Interviewer: The target is a STAS domain-containing protein from a Calditrichota bacterium: MEYRSEVKDGILHIHISGNIIFEETADFSRYLDSLLTEEFSAAVLNFSGVTGITSSAIGAVIDFHQKLTAKGRTMRIEGMSEKAYSVFKYFKLDQLFPIER

The starting nanobody, numbered sequentially along its chain, is: QVQLVESGGGLVQAGDSLRLSCAASGRTSDISEMAWFRQAPGKEREFVAAINLRSSYTYYADSVRGRFTISKDNAKNTVNLRMNSLKSEDTAIYYCAATPRGVFVRSFKESEYNYWGQGTQVTVSS

Modelled complex:
Amino acid sequence: MEYRSEVKDGILHIHISGNIIFEETADFSRYLDSLLTEEFSAAVLNFSGVTGITSSAIGAVIDFHQKLTAKGRTMRIEGMSEKAYSVFKYFKLDQLFPIER
Amino acid sequence: QVQLVESGGGLVQAGDSLRLSCAASGRTSDISEMAWFRQAPGKEREFVAAINLRSSYTYYADSVRGRFTISKDNAKNTVNLRMNSLKSEDTAIYYCAATPRGVFVRSFKESEYNYWGQGTQVTVSS
């Protein structure tokens, strides 16, 4: 798994690549949590490099969204594959935050 | 501009401990993560440990996990590397490095780091 983020104009851009399997979820969640102390009003998760995602990794995304919302911040996802989108839609996550394919 | 200056290197015996320090000066708001890299003779520079300066979250290479501890001292604008249970394989020049403001990485690739110190030699004798 590779993670890279930058803050530009008050927007946190998070670039994720690789296969987010169960064993990677703790590191993924820890990475997302490490960014909460930065100054931004919105987060954009770029999934264009994501080759697979498990239910535990989806849980980490939901948890991050909840933490952002608690601070009045917004979240959206971009670059999501059709396969990953179908999973997020099954959990009705497209009703919680914008997802662009 | 940010300047990074390492100190604390030296010659020690295997099993000893050593503490490295990296002092940051200049526009220290221009950096987001600090890291230690090392380069043994004839090898590529490799990642050792990193710290996110605002969150204090830390990261370690597998080869040093459990033996090395990275920490920061905000009052002195320093990042420290405590190295315990040193092995001959830890012999290297140790470099302090930092990412630009707003950049947060988990690849720990050299190209992500804009600021570098001059290095401090650590030699571990058997």

Designer: Every structure and binding effect here is a computed prediction, and nothing is measured.

Interviewer: Take the starting design as the reference. What happens with Y57L and G102S?

Designer: The binder's Y57, in CDR2, rests against target R30 and S34, while G102, in CDR3, makes a backbone hydrogen bond with target V7. This variant ranks far worse and has no reliable docked structure. Serine may crowd the backbone pairing, but the effects of the replacements cannot be separated.

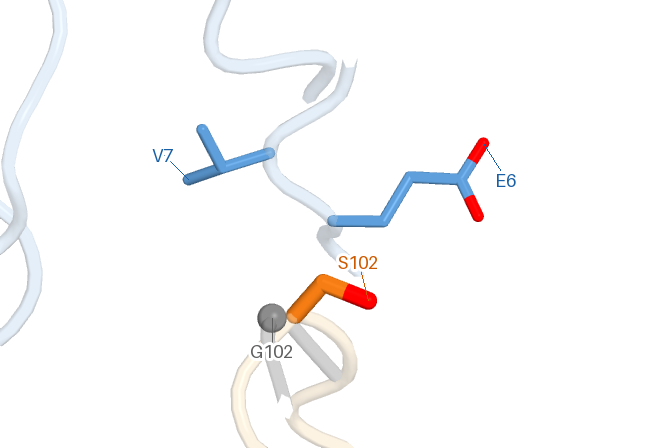
G102S is shown near target E6 and V7, with the old side chain gray, the new one orange and target residues blue. Throughout, dashed lines are the polar contacts of just the one model drawn; the discussion ignores those that don't recur across predictions.

Interviewer: What about E112Y?

Designer: E112, in CDR3, lies against target R4 and forms a salt bridge with it. Predicted binding is about the same. Tyrosine still touches R4, though the salt bridge goes, as does the contact of binder F104 with target S5. A ring against arginine may compensate for the lost charge. The reference stays.

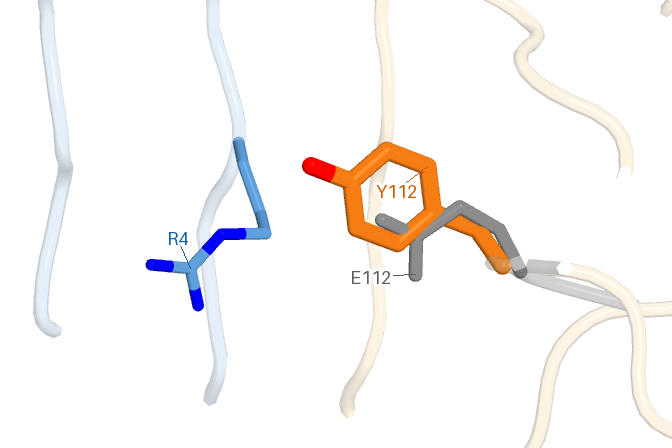
E112Y is shown beside target R4.

Interviewer: And Y57L together with Y59F?

Designer: Y57 covers R30 and S34 on the target's helix, and its CDR2 neighbor Y59 only grazes them. The pair is expected to hurt. L57 keeps S34 but loses R30, and F59 makes no lasting contact. Binder F104 also loses its packing with target S5 and its hydrogen bond to Y31. Leucine may cover the helix less well than a ring, though the missing hydroxyl at 59 could matter too.

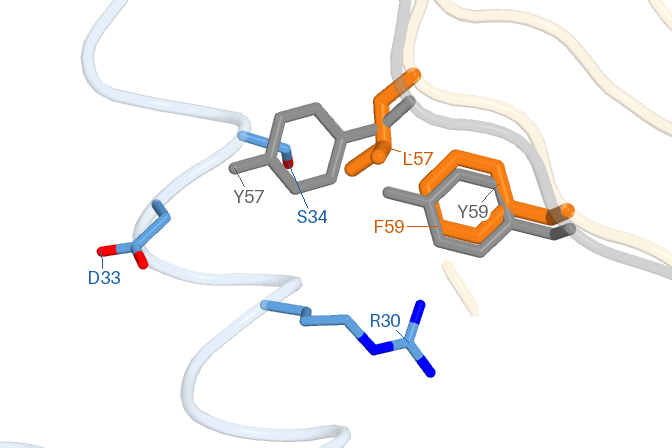
Y57L and Y59F are shown with target R30, D33 and S34.

Interviewer: How do V105Q and E112D fare?

Designer: In CDR3, V105 brushes target Y3 and R4, and E112 pairs with R4. The variant is predicted to bind far worse, and its placement is uncertain. Valine favors an extended backbone more than glutamine does, and aspartate has less reach than glutamate. Either could contribute, although tyrosine at 112 shows that the salt bridge can be spared.

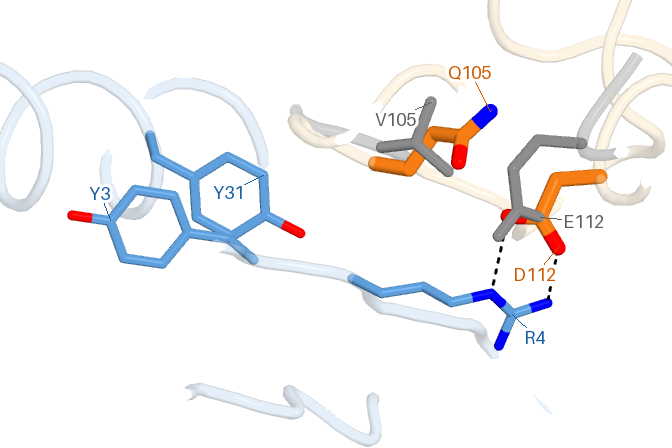
E112D and V105Q are shown with target Y3, R4 and Y31.

Interviewer: What does R54H do?

Designer: R54, in CDR2, hydrogen-bonds to the backbone of target T37, lies against E38 and forms salt bridges with E38 and E39. The replacement is predicted to weaken binding. Histidine touches E38 and hydrogen-bonds to it, but loses the salt bridges and the bond to T37. Being shorter and mostly neutral, it probably suits this acidic patch less well.

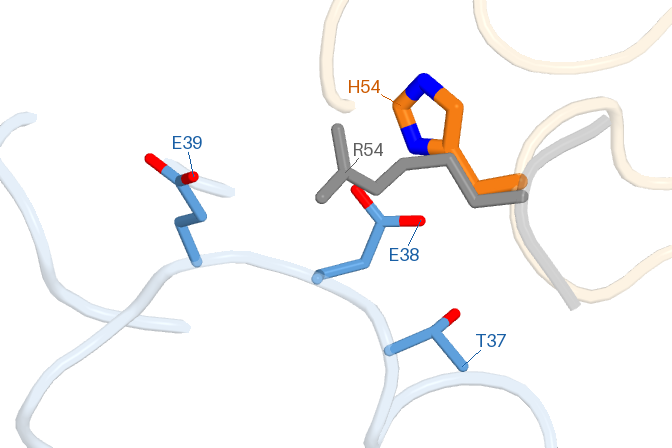
R54H is shown with target T37, E38 and E39.

Interviewer: And R54F at the same position?

Designer: It removes the same arginine from target T37, E38 and E39, and is predicted to impair binding severely. No dependable pose emerges. Phenylalanine offers neither a charge nor a side-chain hydrogen bond, which plausibly explains why it fares worse than histidine.

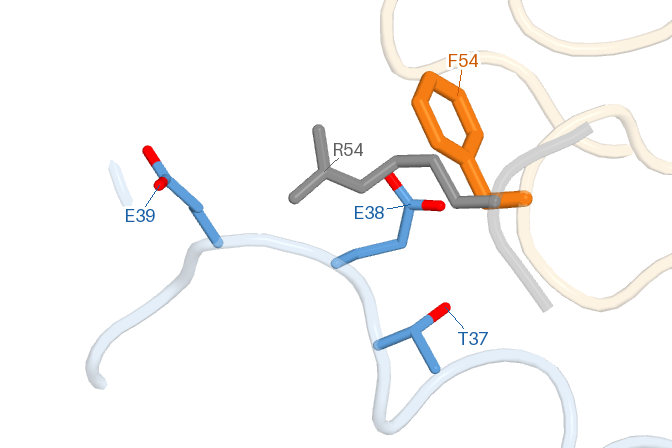
R54F is shown with target T37, E38 and E39.

Interviewer: What about F104N with S107Y?

Designer: The backbone of F104, in CDR3, hydrogen-bonds to target S5 and Y31, and the residue nestles against S5, L35 and E38. Binder S107 just skims target E2 and Y3. Together the replacements rank far worse, leaving the docking unresolved. Small, polar asparagine probably fills the space between strand and helix poorly, but the added bulk at 107 may share the blame.

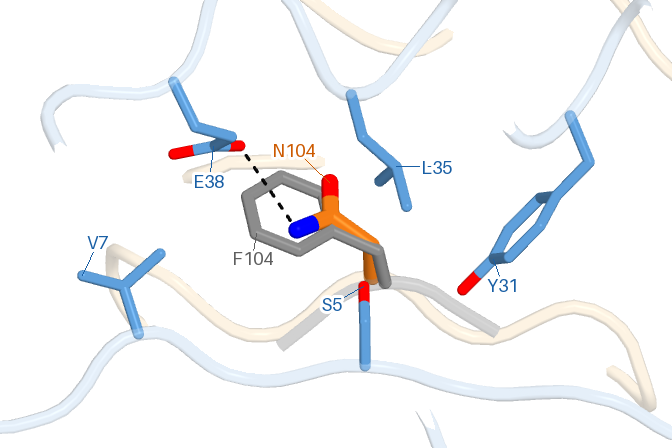
F104N is shown among target S5, V7, Y31, L35 and E38.

Interviewer: Suppose R106Y is combined with E112Y.

Designer: R106, in CDR3, pairs its backbone with target Y3 and lies against Y3 and Y31, while E112 holds target R4. This is expected to hurt badly, and no trustworthy complex results. Since E112Y alone changes little, suspicion falls on R106Y or on the combination.

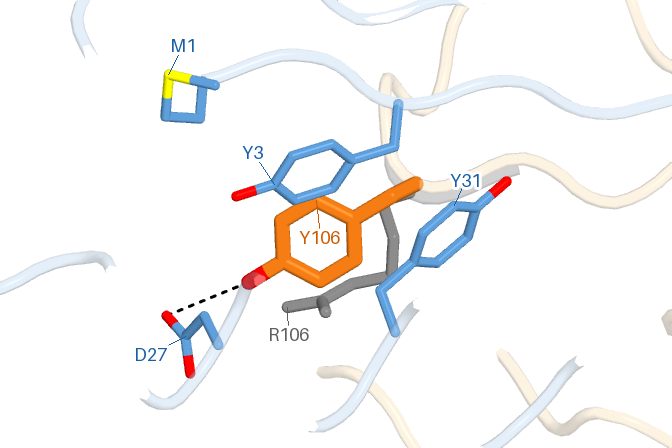
R106Y is shown with target M1, Y3, D27 and Y31.

Interviewer: How does F104L do on its own?

Designer: It takes away the ring that sits by target S5, L35 and E38. The variant is predicted to bind much worse, with no settled position on the target. Leucine is also hydrophobic, so that property alone seems insufficient. The site probably needs the size and flat shape of phenylalanine.

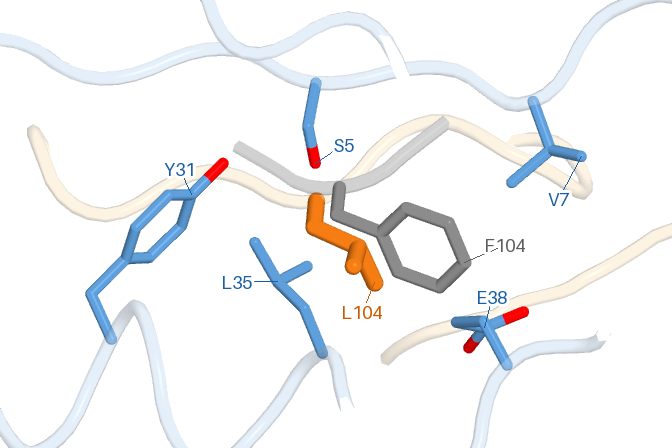
F104L is shown among target S5, V7, Y31, L35 and E38.

Interviewer: And R106Y alone?

Designer: The arginine lies along target Y3 and Y31, its backbone bonded to Y3. The variant ranks far worse. Yet tyrosine keeps those contacts, and also touches and hydrogen-bonds to target D27. Elsewhere, binder Y59 gains a hydrogen bond to target S34, and E112 loses its packing against R4. These contacts do not explain so large a drop. One possibility is that a positive charge matters beside acidic D27 and the aromatic rings.

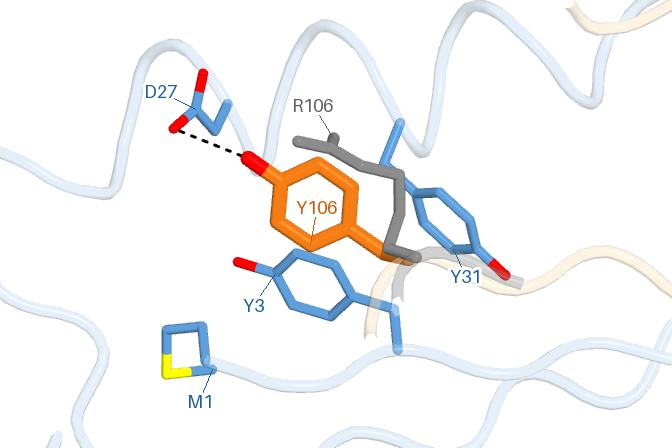
R106Y is shown with target M1, Y3, D27 and Y31.

Interviewer: What happens when F104L accompanies R106S?

Designer: F104 sits by target S5, L35 and E38, and R106 by Y3 and Y31. The pair is predicted to weaken binding sharply, and the binder cannot be placed with confidence. Both side chains shrink, probably leaving that surface poorly covered. F104L is already very costly alone, so this says little about serine at 106.

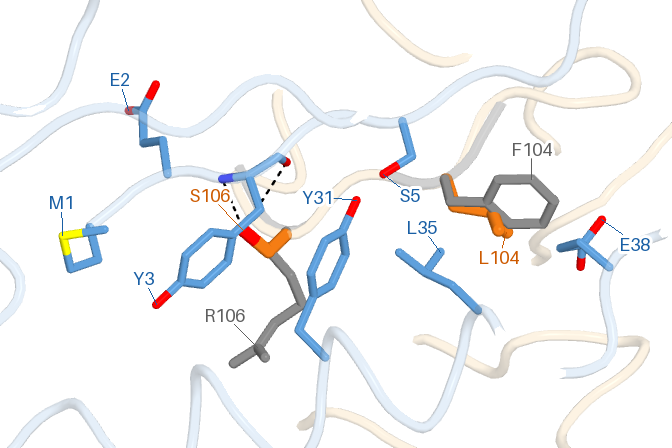
F104L and R106S are shown with target M1, E2, Y3, S5, Y31, L35 and E38.

Interviewer: What about G102W?

Designer: G102 meets target V7 through a backbone hydrogen bond. Tryptophan is expected to hurt greatly, and gives no convincing pose. The loop may need glycine's flexibility or its lack of a side chain, which would also fit the result for the variant containing G102S.

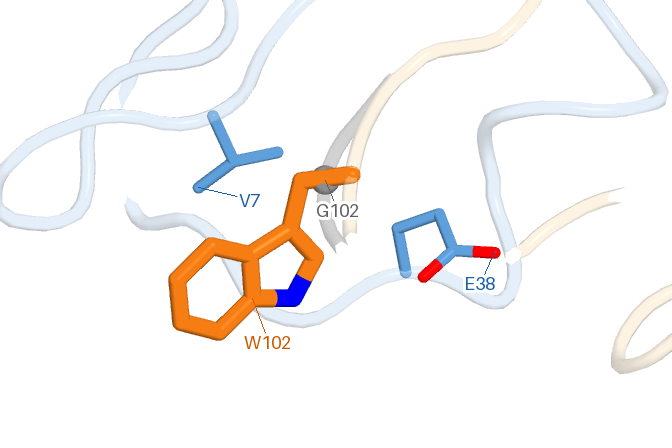
G102W is shown near target V7 and E38.

Interviewer: And S55T with V103A?

Designer: S55, in CDR2, sits against target S34, and V103, in CDR3, lightly touches target R4 and S5. Modest as the replacements look, the variant ranks far worse and its docking is uncertain. Threonine's extra methyl might crowd the helix, or alanine might loosen the extended CDR3 backbone. Neither is isolated.

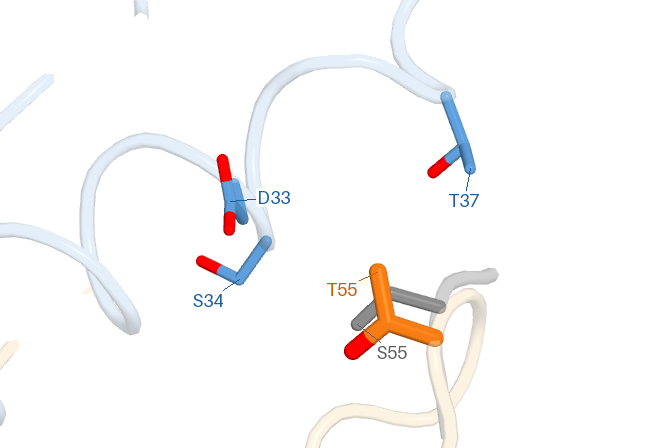
S55T is shown with target D33, S34 and T37.

Interviewer: What does N52Q do?

Designer: N52, in CDR2, only just reaches target S34 and E38. The replacement is predicted to improve binding. Glutamine forms a hydrogen bond to S34, probably because its extra methylene brings the amide within range. This variant becomes the reference.

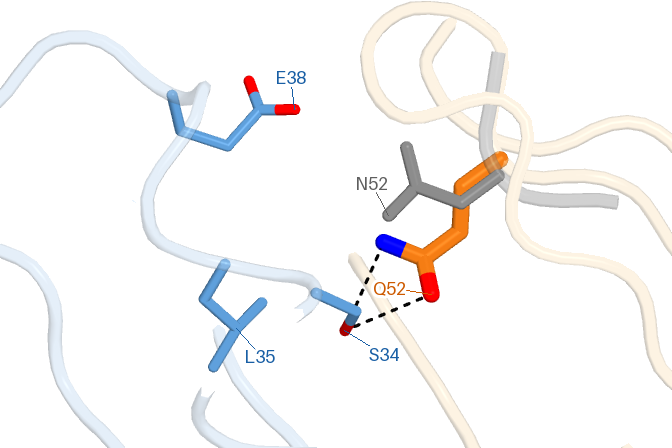
N52Q is shown with target S34, L35 and E38.

Interviewer: With Q52 in place, how do Y57F and F108P fare?

Designer: Y57 rests on target R30 and S34, while F108, in CDR3, has no persistent contact with the target. The variant is predicted to bind better. F57 keeps both neighbors and adds target Y31, and P108 stays clear of the target. Binder R54 loses its salt bridge to E38, and binder T58 its backbone hydrogen bond to R30. Broader ring contact could be responsible, or proline could be stiffening the loop. Both replacements enter the reference.

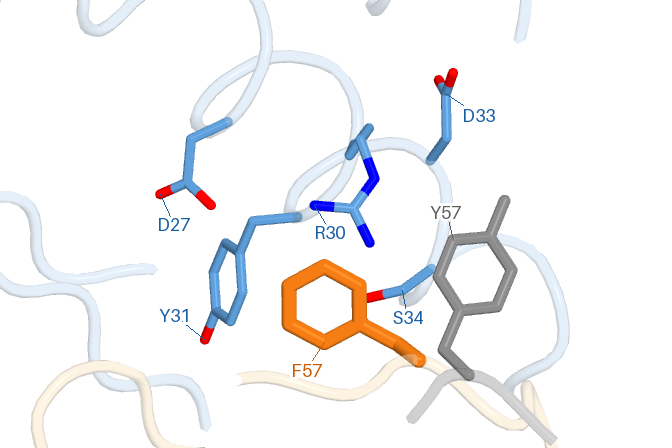
Y57F is shown with target D27, R30, Y31, D33 and S34.

Interviewer: What about Q52F together with F57Y?

Designer: Q52 hydrogen-bonds to target S34, and F57 lies across R30, Y31 and S34. This pair is expected to help. F52 trades the hydrogen bond for packing against Y31 and S34, while the restored tyrosine keeps the ring's contacts and hydrogen-bonds to target D27. Binder R54 regains its salt bridge to E38, though F104 loses its packing with S5. Fuller coverage of the helix and the new polar bond are both plausible reasons. This becomes the reference, with P108 retained.

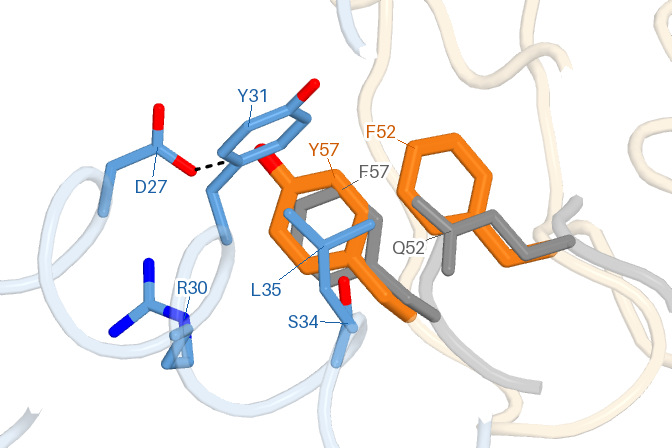
F57Y and Q52F are shown with target D27, R30, Y31, S34 and L35.

Interviewer: And Y57F with S107A?

Designer: Y57 now bonds to target D27 and covers R30, Y31 and S34, and binder S107 now touches and hydrogen-bonds to target E2. The variant is predicted to impair binding heavily, with no reliable pose. Each replacement removes a hydroxyl that serves an acidic residue, which may explain the loss. F57 appears in an earlier improved variant, so the cause could be S107A, the combination, or the changed surroundings with F52. The reference stays.

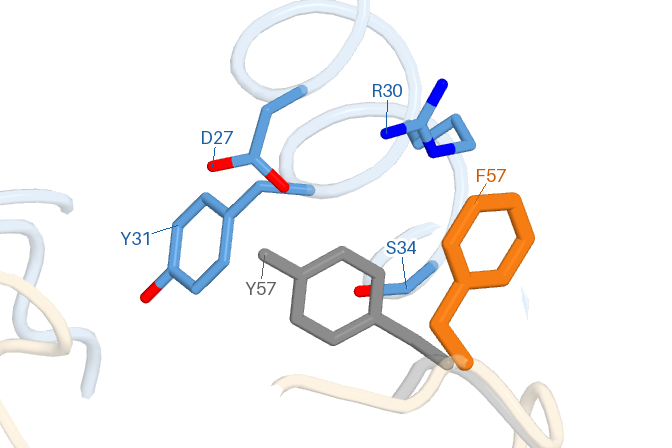
Y57F is shown with target D27, R30, Y31 and S34, with the variant laid onto the earlier design's pose.

Interviewer: Which design is best overall?

Designer: The one carrying N52F and F108P, with tyrosine back at 57. It ranks far better than the start, and its interface is predicted with confidence. Its sequence is: QVQLVESGGGLVQAGDSLRLSCAASGRTSDISEMAWFRQAPGKEREFVAAIFLRSSYTYYADSVRGRFTISKDNAKNTVNLRMNSLKSEDTAIYYCAATPRGVFVRSPKESEYNYWGQGTQVTVSS

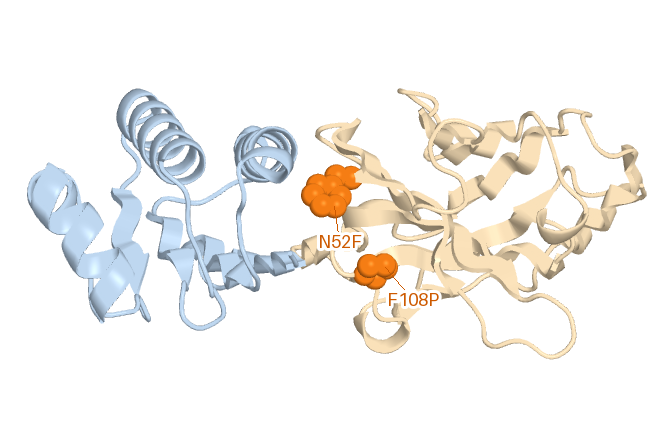
The whole final complex is shown with the target pale blue, the binder pale orange and the side chains that differ from the start as orange spheres.

Interviewer: What does this target want from a binder?

Designer: The predictions favor an extended CDR3 running along the target's first strand, with the backbones of binder G102, F104 and R106 bonded to target V7, S5 and Y3. They favor glycine at 102, phenylalanine at 104 against target L35 and E38, and arginine at 106, which in the final model lies against Y3 and Y31 and forms a salt bridge with D27. Binder 112 accepts glutamate or tyrosine beside target R4.

In CDR2, they favor arginine at 54 for the acidic patch around target E38, and longer or aromatic side chains at 52 to reach the helix at S34. A ring at 57 covers target R30, Y31 and S34, with tyrosine also reaching D27. Binder S55, V103, V105, S107 and P108 are worth keeping, although the evidence for each comes from paired replacements.

The predictions argue against bulk at 102, a smaller side chain at 104, giving up either arginine, and removing the hydroxyls at 57 and 107 together.